Designing a minibinder for a Paenibacillus soyae tetracyclin repressor-like C-terminal domain-containing protein

Target sequence: MPQIESSMPRFHQPLQLARNTAVEADDGYLALREDAVAAHGRFAALIQSILDKGVDNGELQPDMGTEAVASFIVSSIEGGVMSSRLTQDNKHVEFVIQHIGLVLSAYKIRD

Starting binder sequence: MKSAYEKIIDALERAADVLEEAIKKSPPVDDPGELAEENGEKMAESFDRVEERGIDDDPDQLEEFLERWMRA

Predicted complex (target, then binder):
Amino acid sequence: MPQIESSMPRFHQPLQLARNTAVEADDGYLALREDAVAAHGRFAALIQSILDKGVDNGELQPDMGTEAVASFIVSSIEGGVMSSRLTQDNKHVEFVIQHIGLVLSAYKIRD
Amino acid sequence: MKSAYEKIIDALERAADVLEEAIKKSPPVDDPGELAEENGEKMAESFDRVEERGIDDDPDQLEEFLERWMRA
């Protein structure tokens, strides 16, 4: 058995072709995008680390999916902050925080 | 001895307070695309200062990052 379904990587080839069509347009744009992607990832990793420790400590359910919950928290906060700044009304980020609290409460281990 | 819930929610609530003060000081932005770009830049800059050492479950790092981002 030469390989286990690895003769065709799922995403390497198509992604490379798509990038070749747009890459040379603006060096400043590409650097900004990479910084934003990295910052998003670091924010999500920090949240996930806190959640993982909560699972390890017996506070949170081990099958909650900490990567998915962290992604939800980060994405929701980004949207809430943007909506609050755009509308000049802090209620949007407060609504998001309230619902993040409900999600976390749903995964708490009782006693 | 903060729970994961308290670490996250307390940091977010504090960040929301900082954001409210920042919004009071800032004029409205007419161009939503420009606002989104500035918000992303502020977030990236805020995280650069906490970049390496021991990013664990440190609630002070989360709180510091969020506070910088909201204030910028």

All structures and effects on binding here are computed, not measured, and reflect how a structure prediction model judges each interface.

What do the substitutions P32I and I55A do to the starting binder? Its P32 rests on target L86, and its loop residue I55 only grazes target S49. Predicted affinity is essentially unchanged, so the starting design remains the parent sequence. I32 still meets L86, while A55 has no lasting contact. One nonpolar group seems to serve as well as another beside L86, and I55 had little to lose.

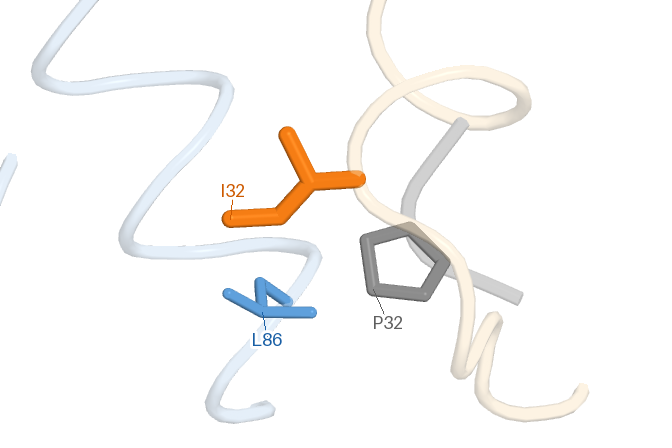
Binder P32I beside target L86, with the old side chain gray, the new one orange and the target blue. Dashes in these pictures mark polar contacts in a single prediction; the text goes by what most predictions agree on, which may be fewer bonds.

How does a variant with L35I and L66W fare? Binder L35, in helix 2, lies against target M82, R85 and L86, and binder L66, in helix 3, against target F43. It scores below the parent sequence and is dropped. I35 loses M82. W66 reaches target I77 and V81 as well as F43, but binder M70 loses its backbone hydrogen bond to target R85. The large ring may displace its neighbors, though either substitution could be responsible.

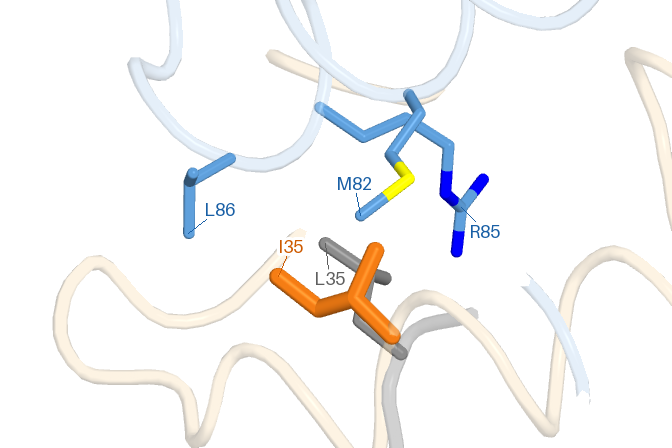
Binder L35I with target M82, R85 and L86.

What if binder L35, with the same three partners, changes by L35D, while E41M alters a helix 2 residue lying on target L32? The prediction hardly moves, and neither substitution is kept. M41 stays on L32, but D35 makes no steady contact. The leucine's packing appears dispensable, unless methionine's more hydrophobic contact offsets the loss.

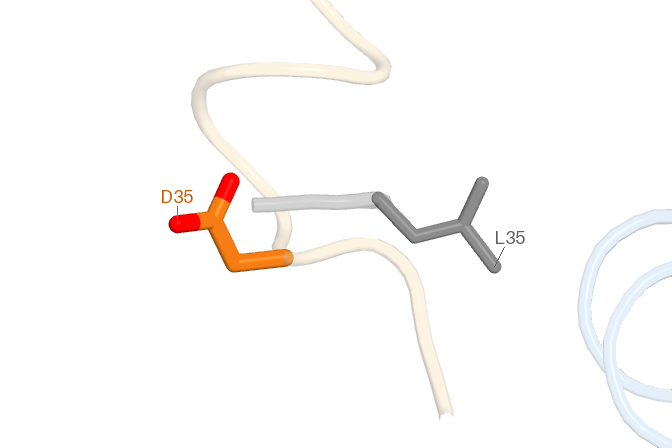
Binder L35D, with the old binder laid onto the new pose and no target residue near enough to draw.

What is the effect of E20V, at a helix 1 position that touches target N90? Predicted affinity decreases sharply, and the glutamate stays. V20 meets both N90 and target E94, but farther up the helix, binder A4 and K7 leave target I50 and binder Y5 leaves target G101. Valine is a poor helix former and a poor match for these polar neighbors, so it may unsettle the way helix 1 lies.

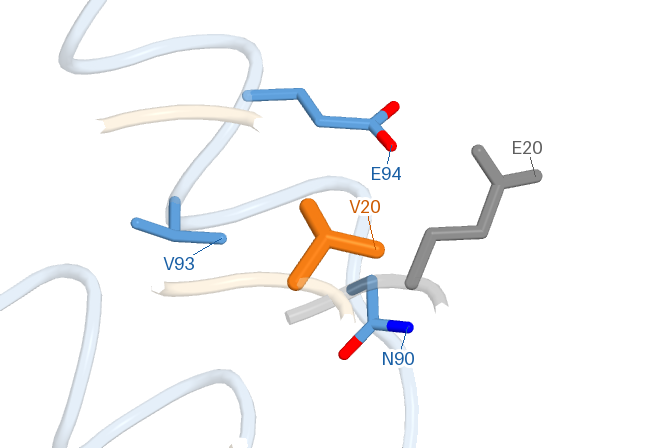
Binder E20V with target N90, V93 and E94.

Suppose L12A is paired with N39F: what follows? Binder L12 sits among target I77, I97 and I100, and binder N39 touches target M82. The variant scores about level with the parent sequence, which is retained. A12 keeps only I97, whereas F39 spreads across target E78, V81 and M82. Packing gained by the ring may balance packing lost with the leucine, but the two effects cannot be separated.

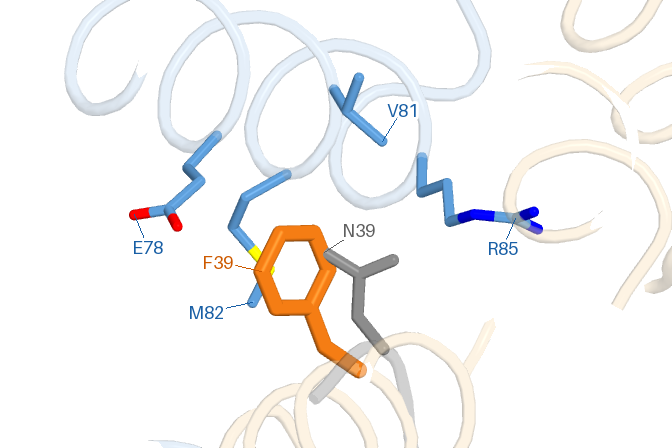
Binder N39F with target E78, V81, M82 and R85.

What does L66Y do by itself, replacing the binder leucine on target F43? Predicted affinity decreases, so leucine remains. Y66 adds target I77, but binder I8 loses target I47 and binder F47 loses target L46. The tryptophan variant lost that same L46 contact, which suggests that a bulky aromatic here pushes neighboring side chains out of place.

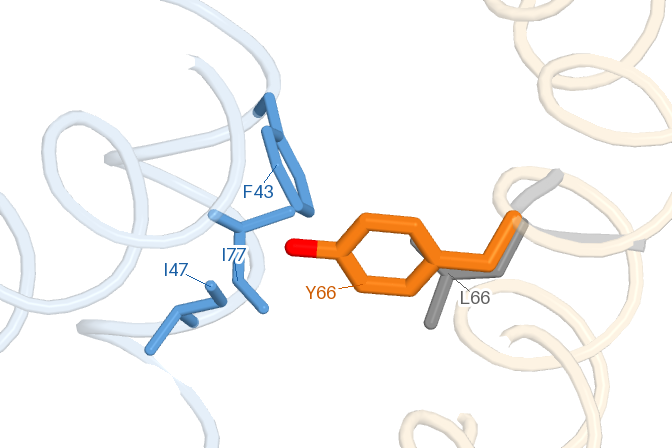
Binder L66Y with target F43, I47 and I77.

How does the binder respond to P28S, in the loop after helix 1, where proline only brushes target Q88? Predicted affinity increases greatly, and this variant becomes the parent sequence. S28 itself merely skims target L86 and Q88. Elsewhere, binder F47 gains target A39 and binder P59 gains target I50. Local contacts do not explain so large a change; possibly a loop freed from proline's rigid ring lets the helices settle better.

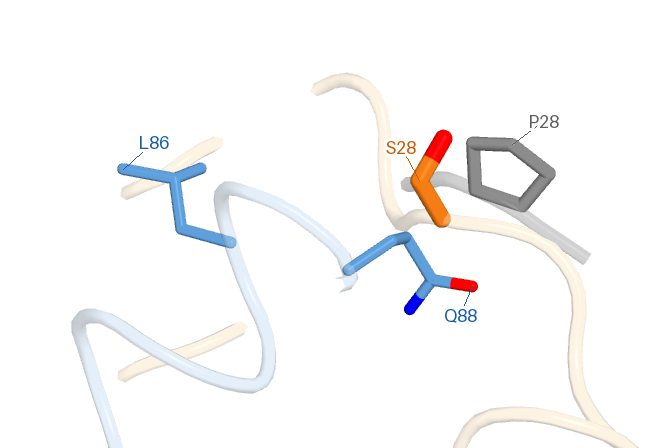
Binder P28S with target L86 and Q88.

What happens when S3T accompanies S28P? Binder S3, near the chain's start, is in slight contact with target E59, as binder S28 is with target L86 and Q88. The variant scores far below the parent sequence and is discarded. T3 and P28 settle against E59 and Q88 respectively, but binder D58 loses its contact with target L46 and its hydrogen bond to target S49. Restoring proline probably undoes the earlier gain, although threonine may contribute.

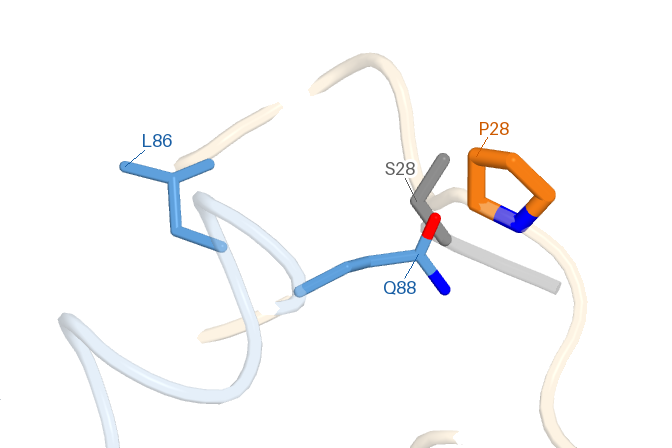
Binder S28P with target L86 and Q88.

Where do S26D and L62I lead? Binder S26 is a loop residue at the fringe of target Q88, and binder L62, in helix 3, nestles against target F43, I47 and I50. Predicted affinity decreases steeply, and both are rejected. D26 has no steady partner, I62 trades F43 for target L46, and binder D58 again loses L46 and S49. Branching next to the backbone may shift helix 3, or the new charge may disturb the loop.

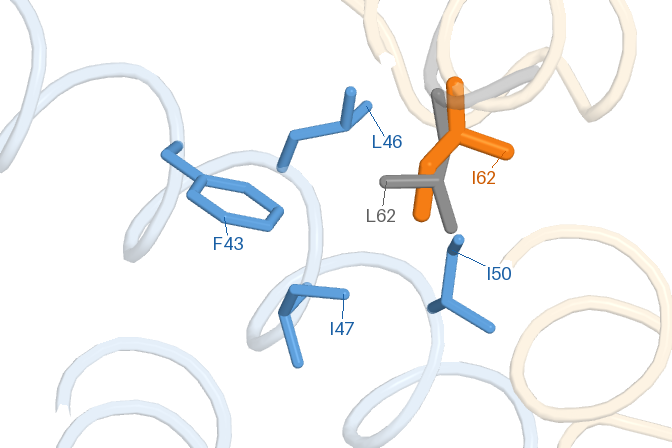
Binder L62I with target F43, L46, I47 and I50.

And I23L together with S28P? Binder I23, late in helix 1, contacts target S84, R85 and Q88, while binder S28 lies lightly on target L86 and Q88. This pair scores well below the parent sequence, which stands. L23 keeps all its partners and adds target N90, but with P28 back against Q88, binder D58 loses L46 and S49 once more. Proline is the likelier cause, so little can be concluded about leucine.

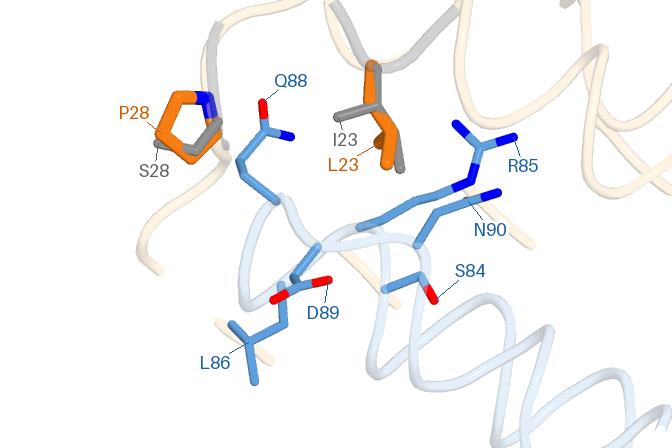
Binder I23L and S28P with target S84, R85, L86, Q88, D89 and N90.

What comes of E51M, at a helix 2 glutamate that forms a salt bridge with target R42? There is a large decrease in predicted affinity, and E51 is retained. M51 scarcely reaches R42, and binder D58 slips off target L46. Methionine cannot pair with arginine's charge, and in this sequence it seems to offer too little packing in exchange.

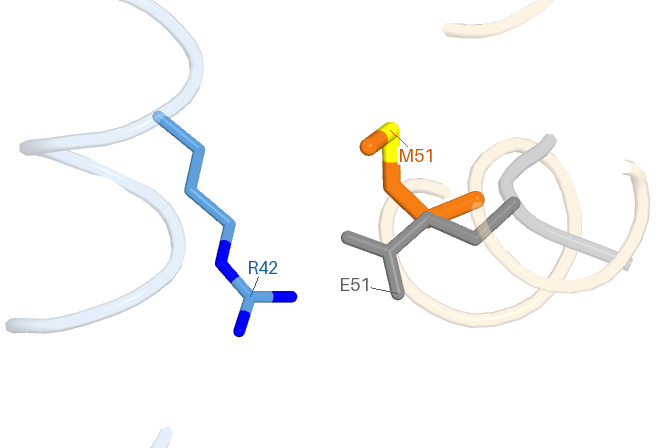
Binder E51M with target R42.

How do G40A and F47M, both in helix 2, compare with the parent sequence? Binder G40 has no regular partner, and binder F47 lies against target A39, R42, F43 and L46. The variant scores above it and takes over as the parent sequence. A40 just reaches target L32, and M47 keeps all the phenylalanine's partners. The contacts say little about why: alanine may steady the helix, flexible methionine may fit more comfortably, or both.

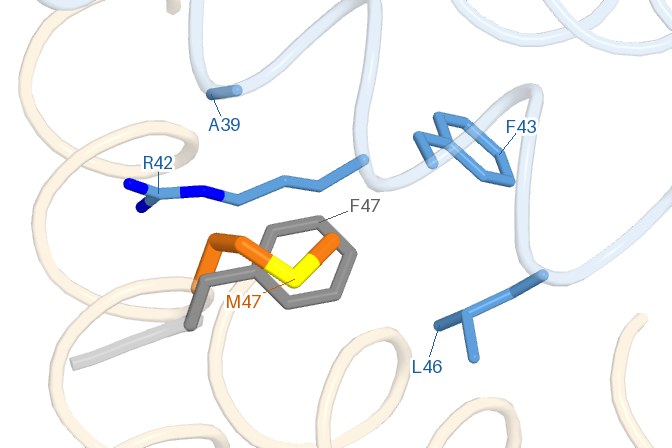
Binder F47M with target A39, R42, F43 and L46.

What is the result of Y5K with D48E? Binder Y5 contacts target G101, L104 and K108 and makes a backbone hydrogen bond to target E59; binder D48 forms a salt bridge with target R42. Predicted affinity holds roughly steady, and the parent sequence is unchanged. K5 loses K108 but keeps the rest and hydrogen bonds to target S105, while E48 loses the bridge. Lysine's long chain may substitute for the ring, and binder E51 may be enough to satisfy R42.

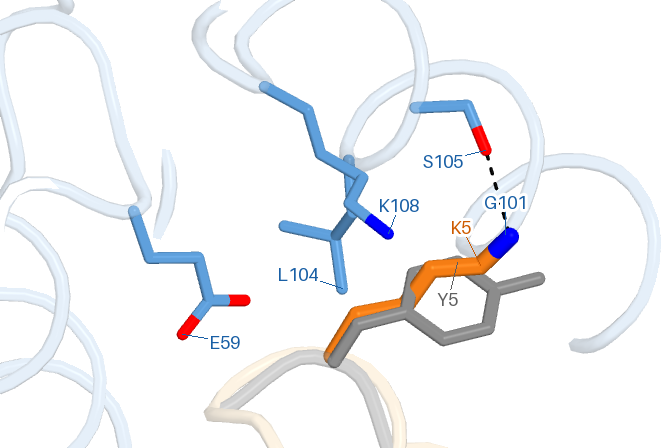
Binder Y5K with target E59, G101, L104, S105 and K108.

What about L12K with M43Y? Binder L12 is enclosed by target I77, I97 and I100, and binder M43, in helix 2, meets target A39, H40 and E78. The variant scores far below the parent sequence and is set aside. The model cannot place it reliably, so no new contacts can be read. Burying a charge among isoleucines is probably costly, and tyrosine may also crowd its site.

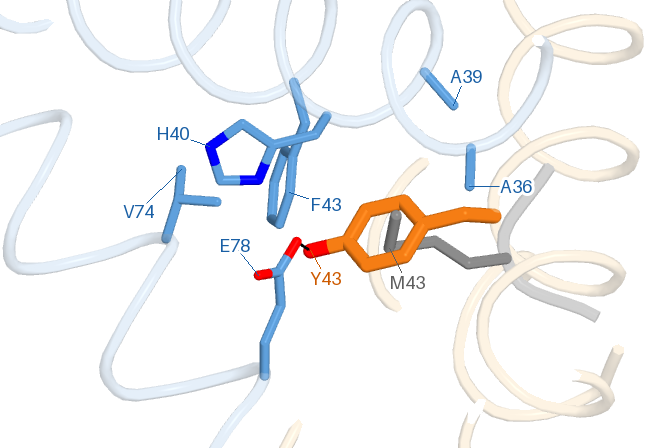
Binder M43Y with target A36, A39, H40, F43, V74 and E78.

What does E51M do in the current parent sequence when joined by S3Y? Binder E51 now lies along target R42 as well as pairing with its charge, and binder S3 hardly reaches target E59. Predicted affinity is about the same, and neither is adopted. M51 packs against R42 and Y3 against E59, though binder Y5 and K7 lose some contacts. The salt bridge thus seems replaceable in some settings, whether because of the tyrosine or the altered helix 2.

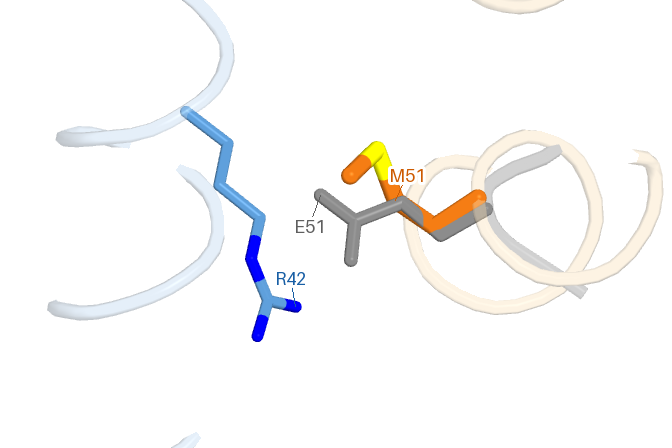
Binder E51M with target R42.

How does L12R with F65L turn out? Binder L12 occupies the site formed by target I77, I97 and I100, and binder F65, in helix 3, rests on target F43. Predicted affinity decreases drastically, leaving the parent sequence in place. Again no trustworthy binding pose emerges. Losing the aromatic ring could matter, but the parallel with lysine suggests that this site accepts a small side chain far more readily than a positive charge.

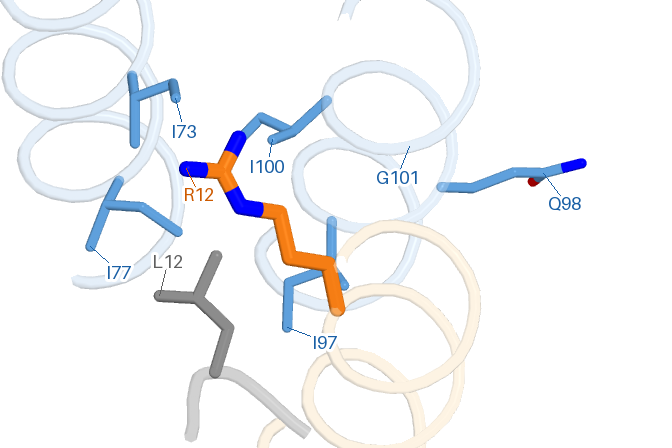
Binder L12R, laid onto the earlier design's pose, with target I73, I77, I97, Q98, I100 and G101.

What changes with P32Q and A36L, where binder P32 touches target L86 and binder A36 touches target M82? The variant scores below the parent sequence and is not carried forward. Q32 still contacts L86, but L36, despite its size, only grazes M82. Leucine may not fit where alanine sat close, or polar glutamine may suit L86 less well than proline or isoleucine.

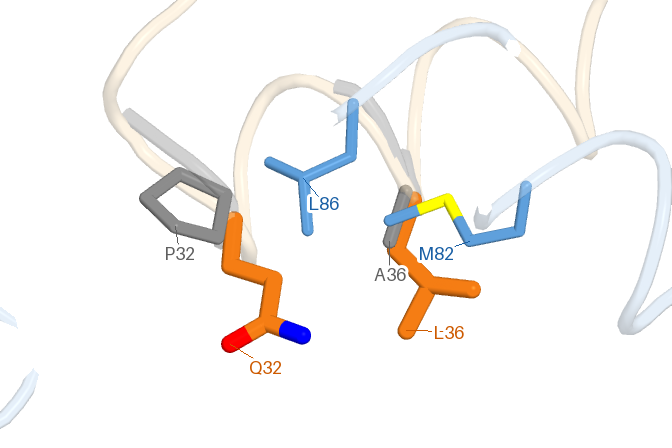
Binder P32Q and A36L with target M82 and L86.

What is the effect of A16S, at a helix 1 residue with a backbone hydrogen bond to target N90? Predicted affinity stays about level, so alanine is kept. S16 adds a side-chain hydrogen bond to N90, while binder L62 loses target I50. The new bond may only repay the cost of taking the hydroxyl out of water.

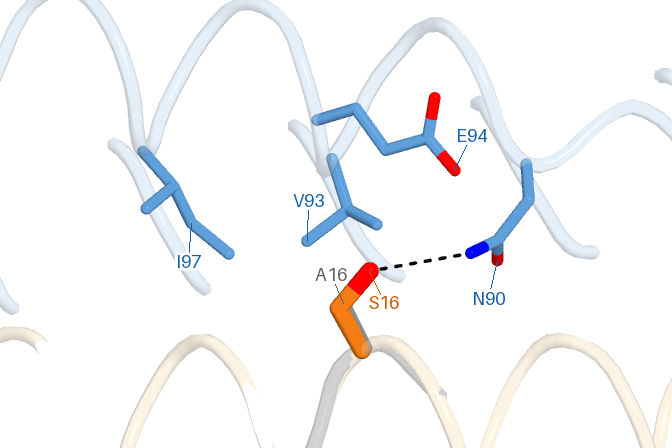
Binder A16S with target N90, V93, E94 and I97.

The best design carries P28S, G40A and F47M. It scores far above the starting binder, and its interface is predicted with confidence.

Final binder sequence: MKSAYEKIIDALERAADVLEEAIKKSPSVDDPGELAEENAEKMAESMDRVEERGIDDDPDQLEEFLERWMRA

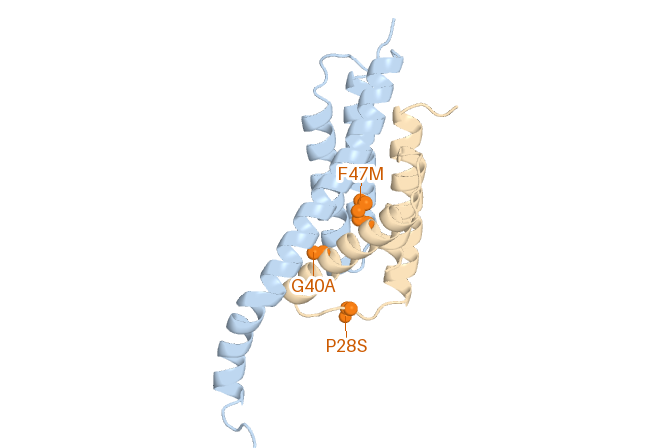
The final complex, with the target pale blue, the binder pale orange and the side chains that differ from the start as orange spheres.

The predictions favor a broad hydrophobic face spread over all three binder helices. In helix 1, I8, I9 and L12 cover target I47, I77, I97, I100 and L104, and L19 and I23 lie along target R85. From the other helices, M47, L62, F65, L66 and W69 surround target F43. Several of these were never varied, so their roles rest on modelled contacts alone.

On the binder, the predictions favor an uncharged, nonpolar residue at 12, leucine at 62 and 66, serine at 28, and alanine at 40 together with methionine at 47. At the polar edges, they favor glutamate over valine at 20, and an acid at 51 as the safer partner for target R42. Predicted affinity often decreases when binder D58 loses target L46 and S49, while binder positions 5, 16, 35 and 48 appear more forgiving. The things to avoid are proline at 28, large aromatics at 66 and, on the evidence of paired substitutions, a positive charge at 12.